Side-chain swaps in a nanobody against tbc-8

The target was the Rab GTPase-activating protein tbc-8 of Caenorhabditis elegans.

Target sequence: INTKEVRRMAWPYLLGLFEWNESPESRLEQFTSQYWQDIEEWRVLEAEVRRRDEEAFRAARARKAASPVREESCDVFEDPNEPTCSQHYDRENLITLFRANLHRIDKDVERCDRNLMFFSNKDNLESLRRVMYTYVRRNLEEGYTQGMCDLLAPLLVTFEDEALTLECFSLLMLRQRGKFPQRPGMSKCLLNLRSLIQVVDPQIYALISDIDYAQALSFAFRWFLLDFKRELSYECTYKVWEVIWAAQ

Starting nanobody sequence: EVQLVESGGRLVRTGGSLRLSCAASGFTLDYYAMGWFRQAPGKEREVVAAISRSGDSTWHADFVKGRFTISRDNAKNTVYLQMNSLKPEDTAVYYCATDLSGFYEVTSPSEFDYWGQGTQVTVSS

Folding the sequences together gives this model.
Amino acid sequence: INTKEVRRMAWPYLLGLFEWNESPESRLEQFTSQYWQDIEEWRVLEAEVRRRDEEAFRAARARKAASPVREESCDVFEDPNEPTCSQHYDRENLITLFRANLHRIDKDVERCDRNLMFFSNKDNLESLRRVMYTYVRRNLEEGYTQGMCDLLAPLLVTFEDEALTLECFSLLMLRQRGKFPQRPGMSKCLLNLRSLIQVVDPQIYALISDIDYAQALSFAFRWFLLDFKRELSYECTYKVWEVIWAAQ
Amino acid sequence: EVQLVESGGRLVRTGGSLRLSCAASGFTLDYYAMGWFRQAPGKEREVVAAISRSGDSTWHADFVKGRFTISRDNAKNTVYLQMNSLKPEDTAVYYCATDLSGFYEVTSPSEFDYWGQGTQVTVSS
């Protein structure tokens, strides 16, 4: 039995997409249909993003270089009382938000796991990009956070099915949501690590006990944010993820 | 690994023509604007031409306008610089570069993340 085939069957249940007594065939068809409908919708938005990138290119080249670029290009001076566009410009806000997210995604996709043979194939990088675009389009309030591609990539490698990957990734992101900076989940992980260090290695604990735990354990932030993905091979990552998901 | 590799630089006579190529590997050019830069001995690196991601918009510095043409072939992941009516002052090392941030508004050399190794163009009288 192919281990990858076993994972394709088991992971949707471990992540909670399907109930253990569920026969998922009609839901898989619905996911695929909805996925491609979502792609058709955001391709229209992407075309507008491309048009705006083109206009920005032209505008930058039309301006004379008078002085070094100043902070005015940085929106740090956004006026809190600046009149927002009326509600009849909701599409403009959507395009602006989507544009910012697409630029971040494009950058991370080009760098994601390029040492893995699966991603040496350009078509697989484009699959990764499409799934990430679709996720972010569904979740614009959350938006793209650096590292999301690291969590998405192992799912795509395993499933090789964009729609199933998206649905499973969406559930994975719900589990990860508590670890974002505005949520207490990361603090709990770091405090639990400190308590574990106290038990396992009192000498190391003594060295860090006088320091703020977030500073002392900052090296472990990425471990918990990405569930060790950048610390392990894909095979080890799969085993760790399966343990984490099963313990829920 | 992201790489840009220039080729096509050589010795050519005044009035001659030359085509430079910049092949990208490790990323897809389709999503990024590209630029050609040059650096003559003892001078600062300067922008020669730039092209939008689609290729629909191009920009050329005044000192090469009418003589040089930037183009791209996204299917081949390659950017070109066609140089005609070459002059001795065009002698320089030519570099291609990209800004992976996705912003098209700045062409200063300090704003570009990835650079090729360069190809030497020499124009003799």
């Amino acid at each position: 039995i192919n281990t990858k085939e076993v994972r394709r069957m088991a992971w949707p249940y471990l992540l909670g997409l399907f109930e253990w007594n569920e026969s998922p065939e009609s839901r898989l068809e619905q996911f695929t249909s909805q996925y491609w409908q979502d792609i058709e919708e955001w391709r229209v938005l992407e075309a507008e993003v491309r048009r705006r990138d083109e206009e920005a290119f032209r505008a930058a080249r039309a301006r004379k270089a008078a002085s070094p670029v100043r902070e005015e290009s940085c929106d740090v001076f956004e006026d809190p009382n600046e009149p927002t566009c009326s509600q009849h410009y909701d599409r403009e806000n959507l395009i602006t938000l989507f544009r910012a997210n697409l630029h971040r995604i494009d950058k991370d996709v080009e760098r994601c796991d390029r040492n893995l043979m699966f991603f040496s194939n350009k078509d697989n990088l484009e699959s990764l990009r499409r799934v990430m675009y679709t996720y972010v389009r569904r979740n614009l309030e959350e938006g793209y956070t650096q590292g999301m591609c690291d969590l998405l990539a192992p799912l795509l490698v395993t499933f090789e099915d964009e729609a199933l990957t998206l649905e499973c990734f969406s559930l994975l992101m719900l589990r990860q949501r508590g670890k974002f900076p505005q949520r207490p989940g990361m603090s709990k992980c770091l405090l639990n690590l400190r308590s574990l260090i106290q038990v396992v290695d009192p000498q190391i604990y003594a060295l860090i006990s006088d320091i703020d735990y977030a500073q002392a354990l900052s090296f472990a932030f990425r471990w918990f944010l990405l569930d060790f993905k950048r610390e392990l091979s894909y095979e080890c990552t799969y085993k760790v993820w399966e343990v984490i998901w099963a313990a829920q | 690994e992201v790489q840009l590799v220039e080729s096509g630089g050589r010795l050519v006579r005044t009035g001659g023509s030359l085509r430079l190529s910049c092949a990208a590997s490790g990323f897809t050019l389709d999503y990024y604007a590209m630029g050609w830069f040059r650096q003559a001995p003892g001078k600062e690196r300067e922008v020669v031409a730039a092209i939008s991601r689609s290729g629909d918009s191009t920009w050329h510095a005044d000192f090469v306008k009418g003589r040089f043409t930037i183009s791209r072939d996204n299917a081949k992941n390659t950017v070109y610089l066609q140089m005609n009516s070459l002059k001795p002052e065009d002698t320089a090392v030519y570099y291609c570069a990209t800004d992976l941030s996705g912003f098209y508004e700045v062409t200063s050399p300090s704003e570009f993340d990835y650079w090729g190794q360069g190809t030497q163009v020499t124009v003799s009288s």

All structures and effects described here came from computation, and none was measured in an experiment.

The first step swapped T to Y at position 107, in the nanobody's CDR3 loop (numbering is sequential along each chain). The starting design had no reliable placement on the target, so the threonine's contacts were unknown. The predicted effect was neutral, and the swap was dropped. The tyrosine lay against target R61 and K64, apparently to little benefit.

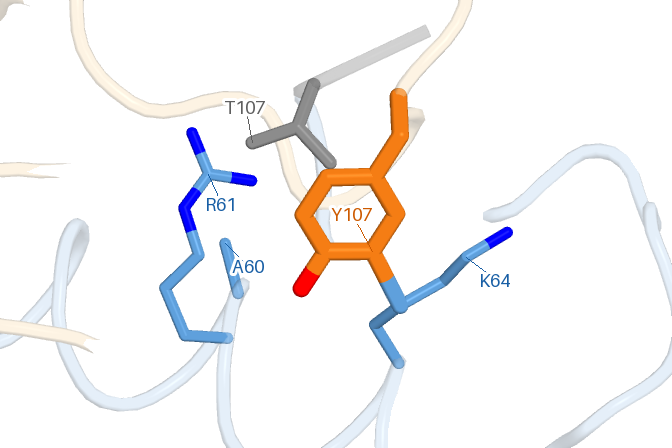
T to Y at position 107, with the old binder overlaid on the new pose, the old side chain gray, the new one orange, and target A60, R61 and K64 blue. Only one of the repeated predictions is pictured each time, with dashes for its possible hydrogen bonds; the text follows the consensus of the predictions, so the two can differ.

The second step swapped F to Y at position 27 in CDR1, where the original contacts were equally uncertain. This was predicted to impair binding, and the starting design stayed. The variant could not be placed reliably either, leaving the loss unexplained.

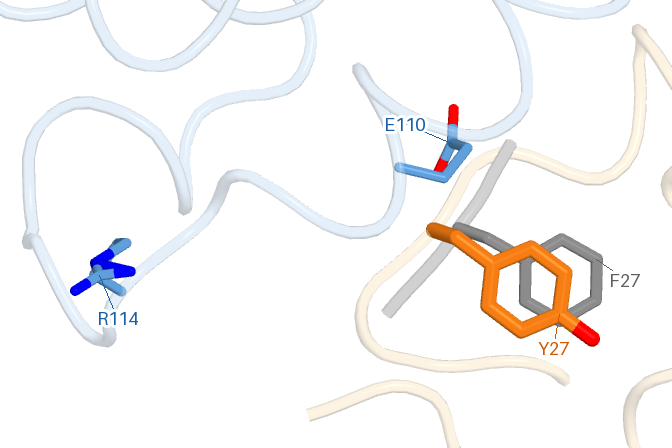
F to Y at position 27, with target E110 and R114.

The third step returned to the threonine, swapping T to D at position 107. The modelled interaction got stronger, making this the best design so far. The aspartate only grazed target R61 and K64, but opposite charges attract at a distance, which may have helped settle the nanobody.

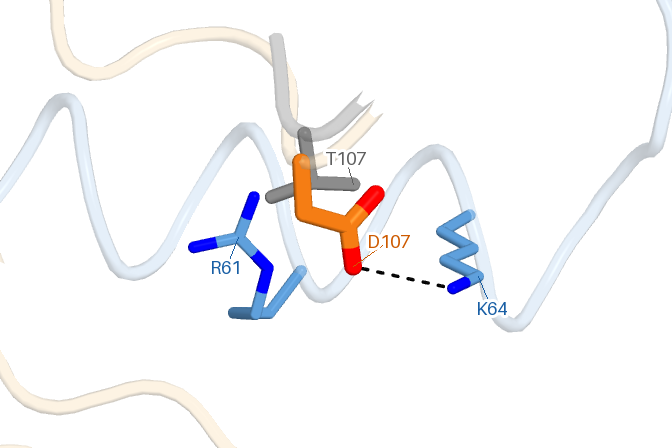
T to D at position 107, with target R61 and K64.

Next came G to Y at position 102 in CDR3, where glycine had brushed target H103. Predicted binding was about the same, so glycine stayed. The tyrosine rested on target D53 and H103 and hydrogen-bonded to D53. Contacts also formed elsewhere, but nanobody S57 lost a backbone hydrogen bond to target E54, perhaps offsetting the gains.

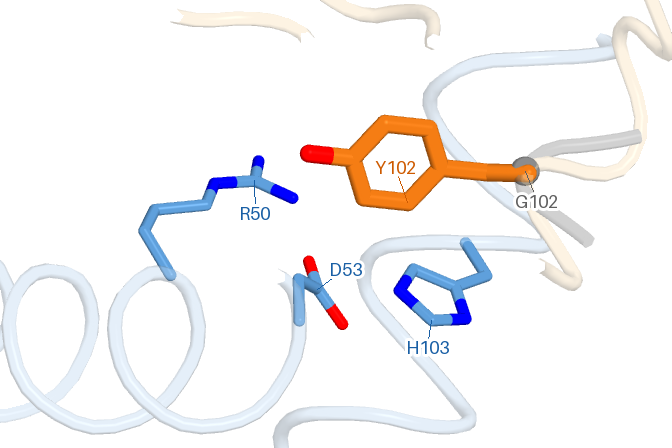
G to Y at position 102, with target R50, D53 and H103.

The fifth step combined Y to W at position 31, A to F at position 33 and Y to W at position 114. Nanobody Y31 had touched target D106 and hydrogen-bonded to target E126 and R129, while A33 lay against target F57 and Y114 hydrogen-bonded to target R111. The predicted effect was strongly negative, and all three were discarded. No dependable pose remained, possibly because the larger rings crowded an already close fit.

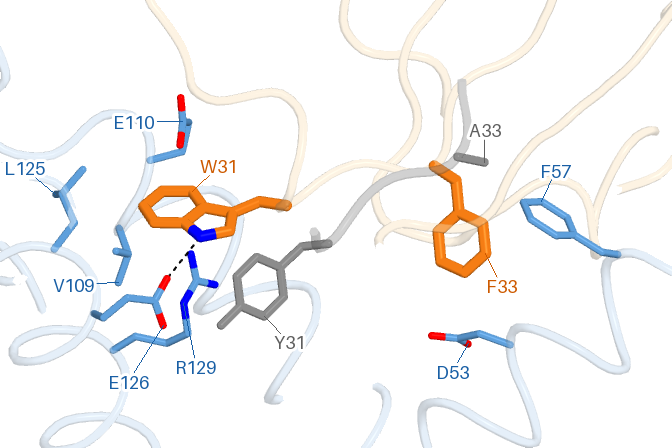
Y to W at position 31 and A to F at position 33, with target residues including F57, E126 and R129.

The sixth step swapped T to A at position 98 and F to Y at position 112, two CDR3 residues without lasting target contacts. The modelled interaction hardly changed, and neither swap was kept. The replacements made no lasting contacts either, which probably explains the indifference.

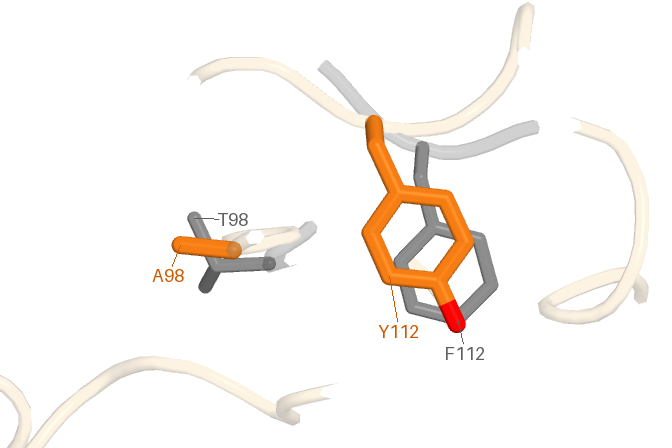
T to A at position 98 and F to Y at position 112, with no target residue close enough to draw.

The seventh step paired Y to W at position 31 with Y to E at position 104. The former tyrosine had contacted target D106, E126 and R129, the latter target D53, A56 and F57. The pair was predicted to impair binding and was set aside. The nanobody's placement became uncertain, and neither swap could be blamed alone.

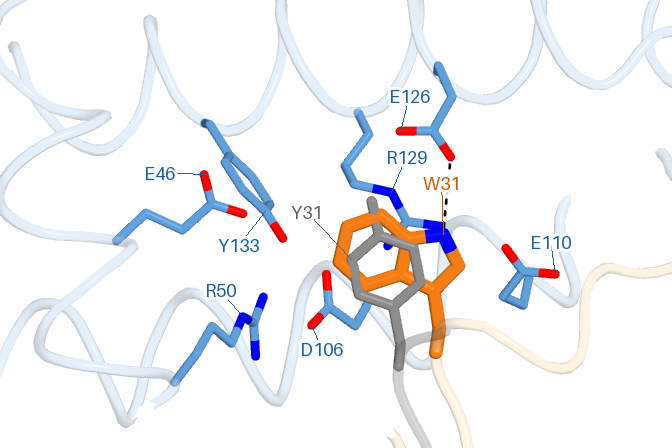
Y to W at position 31, with target residues including R50, D106, E126 and R129.

The eighth step swapped G to Y at position 102, V to L at position 106 and D to Y at position 107. The old residues had only skimmed the target, glycine at H103, valine at R61, and aspartate at R61 and K64. The predicted effect was neutral, and nothing was carried forward. The nanobody shifted, putting Y102 on target A56 and F57, L106 on target H103, and Y107 on target R104 and K107. It seemed to have traded one arrangement for a comparable one.

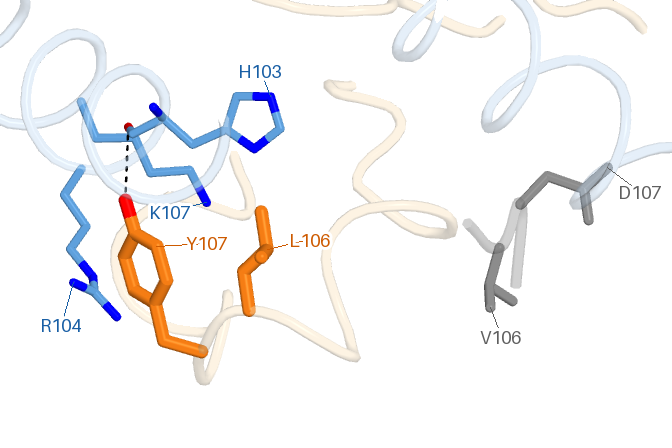
V to L at position 106 and D to Y at position 107, with target H103, R104 and K107 and the old binder overlaid on the new pose.

The ninth step swapped R to W at position 53 in CDR2, along with T to R at position 98, L to E at position 100, F to G at position 103 and Y to E at position 104. Nanobody R53 had pressed against the like-charged target R50, L100 had grazed target K107 and R111, and Y104 had covered target D53, A56 and F57. The other two had no regular partners.

The modelled interaction got stronger, and all five swaps entered the best design so far. Nanobody W53 lay on target R50 and hydrogen-bonded to its backbone and to target E54. Nanobody R98, E100 and E104 formed salt bridges with target E110, K107 and R99 respectively, and G103 made a backbone hydrogen bond with target F57. Better charge matching was the likely reason, though no single swap could take the credit.

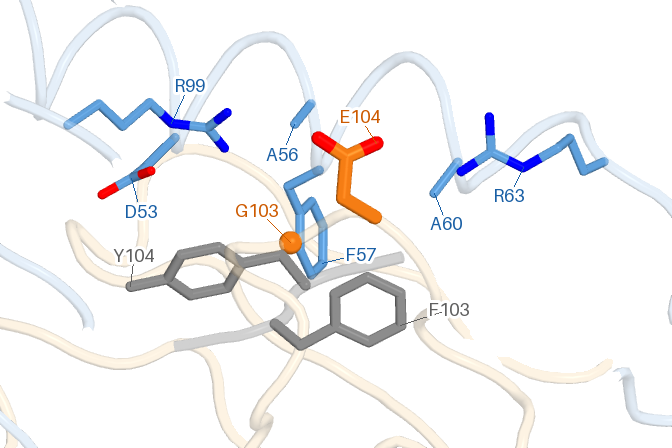
F to G at position 103 and Y to E at position 104, with target residues including A56, F57 and R99.

The tenth step swapped T to R at position 28, Y to W at position 31 and G to Y at position 102. Nanobody T28 and Y31 had both hydrogen-bonded to target E126, and the backbone of G102 to target R99. The modelled interaction became far weaker, and the swaps were rejected. No trustworthy pose emerged. Every variant with tryptophan at position 31 shared that fate, suggesting that it was too bulky, although it was never tested alone.

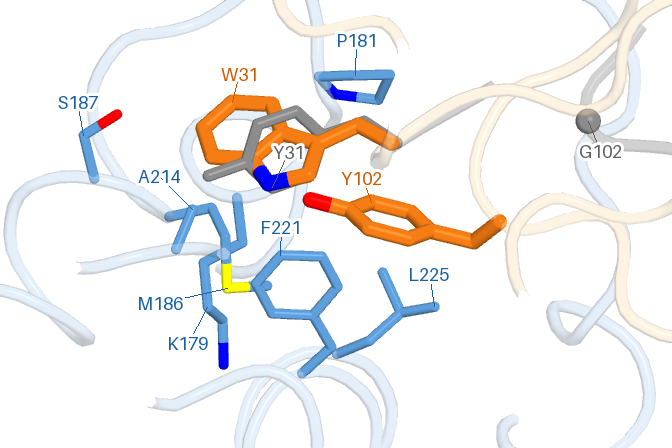
Y to W at position 31 and G to Y at position 102, with the old binder overlaid on the new pose near target P181, M186 and F221.

The eleventh step swapped G to F at position 26 and V to W at position 106. The glycine backbone had hydrogen-bonded to target R114, and the valine had touched target F57. Predicted binding stayed level, so neither was retained. Nanobody F26 reached target F119 and S120, and W106 covered target F57, A60 and R61. The contacts did not show why this extra packing brought no gain.

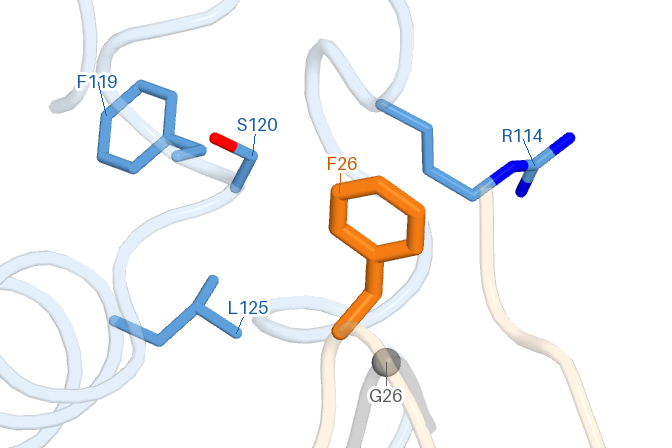
G to F at position 26, with target R114, F119, S120 and L125.

The twelfth step tried G to Y at position 102 alone, where the glycine backbone hydrogen-bonded to target R99. The swap was predicted to improve binding and was kept. The ring lay against target D53, H103 and K107, with hydrogen bonds to target D106 and the H103 backbone. The same swap had been neutral in the fourth step, so the ninth step's changes had probably positioned the loop to use it.

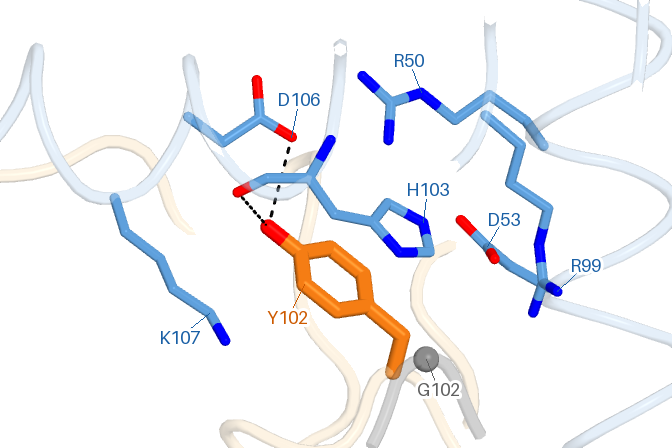
G to Y at position 102, with target residues including D53, H103, D106 and K107.

The thirteenth step swapped E to F at position 100, V to L at position 106 and D to Y at position 107. Nanobody E100 had a backbone hydrogen bond to target K107, V106 touched target R61, and D107 formed a salt bridge with target K64. The predicted effect was slightly negative, and the set was dropped. Nanobody F100 kept the backbone bond, L106 added target F57, and Y107 spread over target A60, R61 and K64. The added packing may not quite have repaid the loss of two negative charges beside lysines.

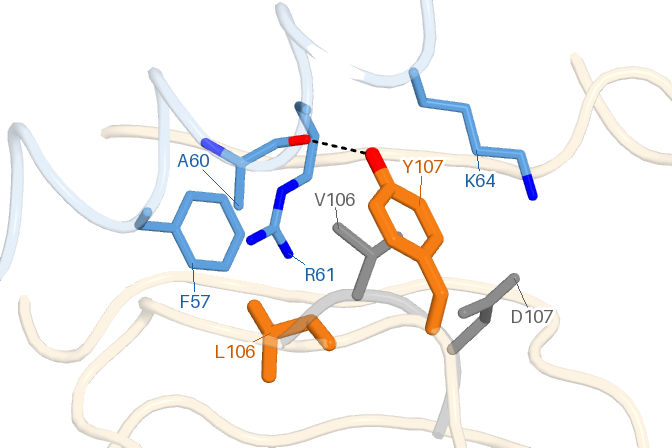
V to L at position 106 and D to Y at position 107, with target F57, A60, R61 and K64.

The fourteenth step swapped S to I at position 52, W to Q at position 59 and D to Q at position 107. Nanobody S52 had hydrogen-bonded to target E54, W59 had rested on target R61 and K64, and D107 had paired with that lysine. The combination was predicted to impair binding severely and was abandoned. The pose became unreliable, plausibly because a hydroxyl, a broad ring and a charge disappeared together.

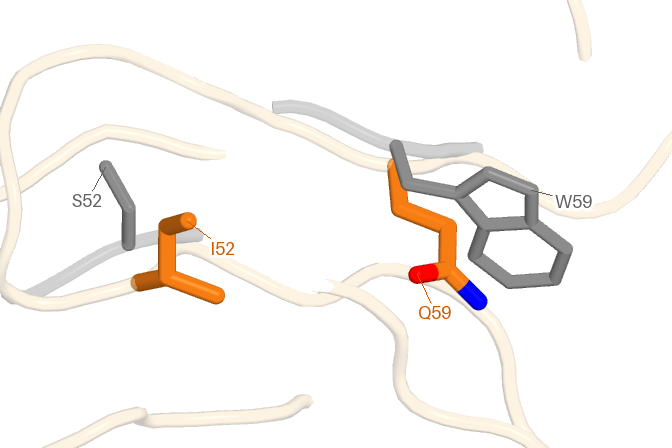
S to I at position 52 and W to Q at position 59, with the old binder overlaid on the new pose and no target residue close enough to draw.

The fifteenth step swapped F to Y at position 27 and Y to F at position 31. Nanobody F27 had leaned on target E110, and Y31 on target E126 and R129. The modelled interaction got much weaker, and neither swap was adopted. The nanobody took a different pose, with F31 on target P181, L190, A214 and F221, and Y27 lacking a stable partner. Tyrosine at position 27 had been unfavorable alone, making it the likelier cause.

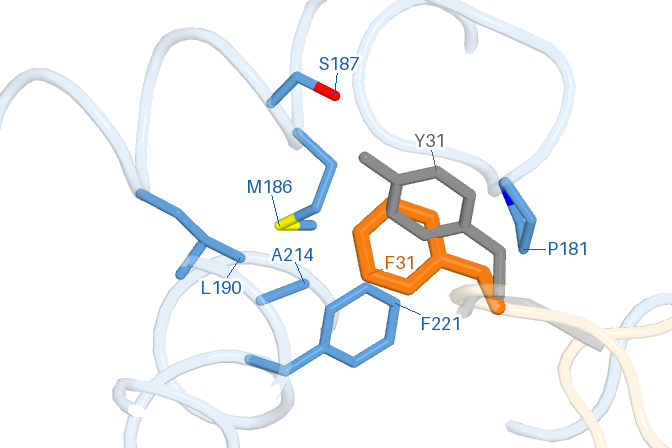
Y to F at position 31, with the old binder overlaid on the new pose near target P181, L190, A214 and F221.

The sixteenth step swapped V to F at position 106, where valine touched target R61. The predicted effect was slightly positive, enough to give the best design so far. The ring spanned target F57, A60, R61 and K64, probably covering this helical surface better than valine. Leucine and tryptophan had been tried here only alongside other swaps, so they could not be compared directly.

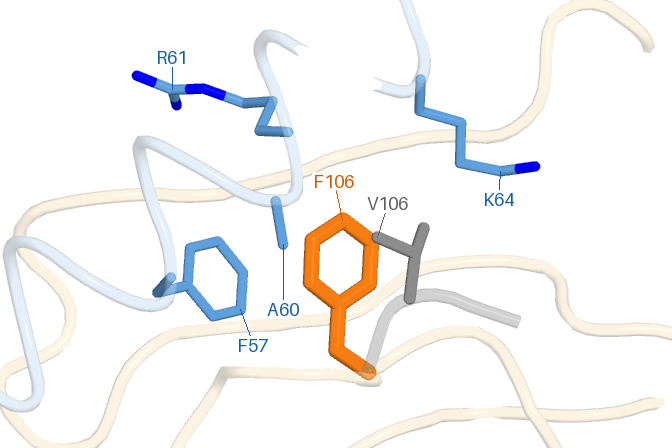
V to F at position 106, with target F57, A60, R61 and K64.

The seventeenth step swapped only W to Q at position 59, the CDR2 residue lying on target R61 and K64. The modelled interaction became far weaker, and tryptophan stayed. Glutamine touched target F57 and R61 and hydrogen-bonded to the latter, but no longer reached K64. That bond apparently could not replace a broad aromatic face against long, positively charged side chains.

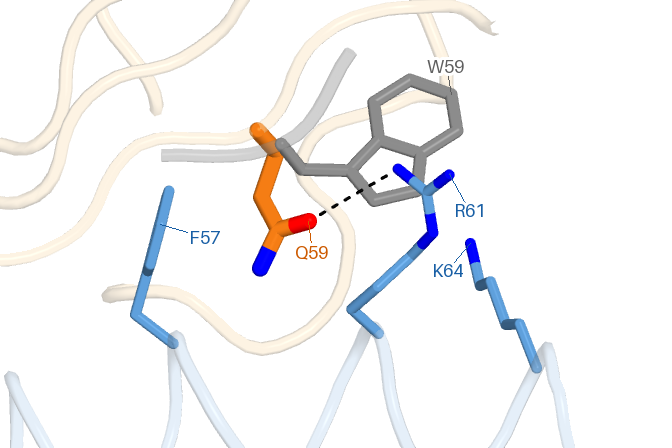
W to Q at position 59, with target F57, R61 and K64.

The eighteenth step swapped T to R at position 28 and Y to F at position 31. Both old residues had hydrogen-bonded to target E126, and the tyrosine also lay on target R50 and R129. The pair was predicted to improve binding and was kept. Nanobody R28 formed a salt bridge with target E126, despite the like charge of target R129 nearby, while F31 fitted against target R50, D106 and R129. The arginine may have made the tyrosine hydroxyl dispensable, but the two contributions were not separated.

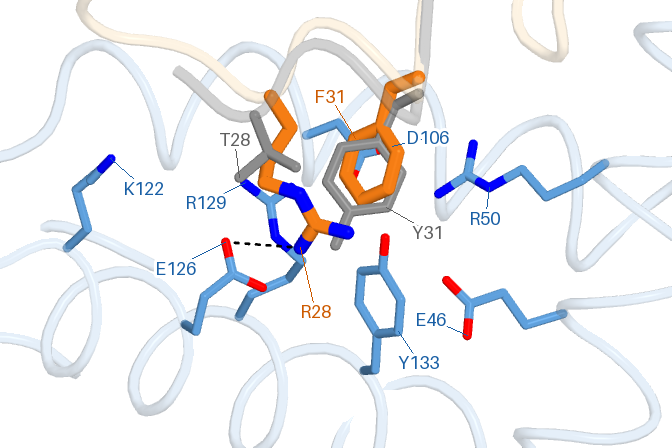
T to R at position 28 and Y to F at position 31, with target residues including R50, D106, E126 and R129.

This was the best design overall, with a confidently modelled interface and predicted binding far better than at the start. It carried R28, F31, W53, R98, E100, Y102, G103, E104, F106 and D107.

Final nanobody sequence: EVQLVESGGRLVRTGGSLRLSCAASGFRLDFYAMGWFRQAPGKEREVVAAISWSGDSTWHADFVKGRFTISRDNAKNTVYLQMNSLKPEDTAVYYCARDESYGEEFDSPSEFDYWGQGTQVTVSS

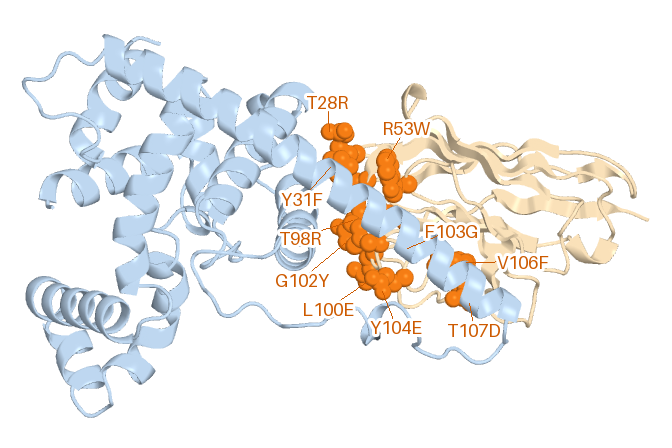
The whole final complex, with the target pale blue, the nanobody pale orange and the side chains that differ from the start as orange spheres.

Against this target, the predictions favored a binder that answered each local charge: arginines at positions 28 and 98 for target E126 and E110, and acidic residues at positions 100, 104 and 107 for target K107, R99 and K64. Of these, only the aspartate at position 107 was tested alone. They also favored aromatic rings on the target's helices, with nanobody W59 and F106 over target R61 and K64, F31 and W53 against target R50, and Y102 against target D53 and H103 once the surrounding swaps were in place. Small nanobody residues, A33, A50 and S52, lay against target F57, and the CDR2 serines supplied hydrogen bonds to target E54.

The predictions argued most directly against glutamine in place of nanobody W59 and tyrosine in place of F27. On the evidence of combined swaps, they also disfavored tryptophan at position 31 and, more tentatively, removing the acidic residues that faced the target's lysines. Added contacts alone often left predicted binding no better.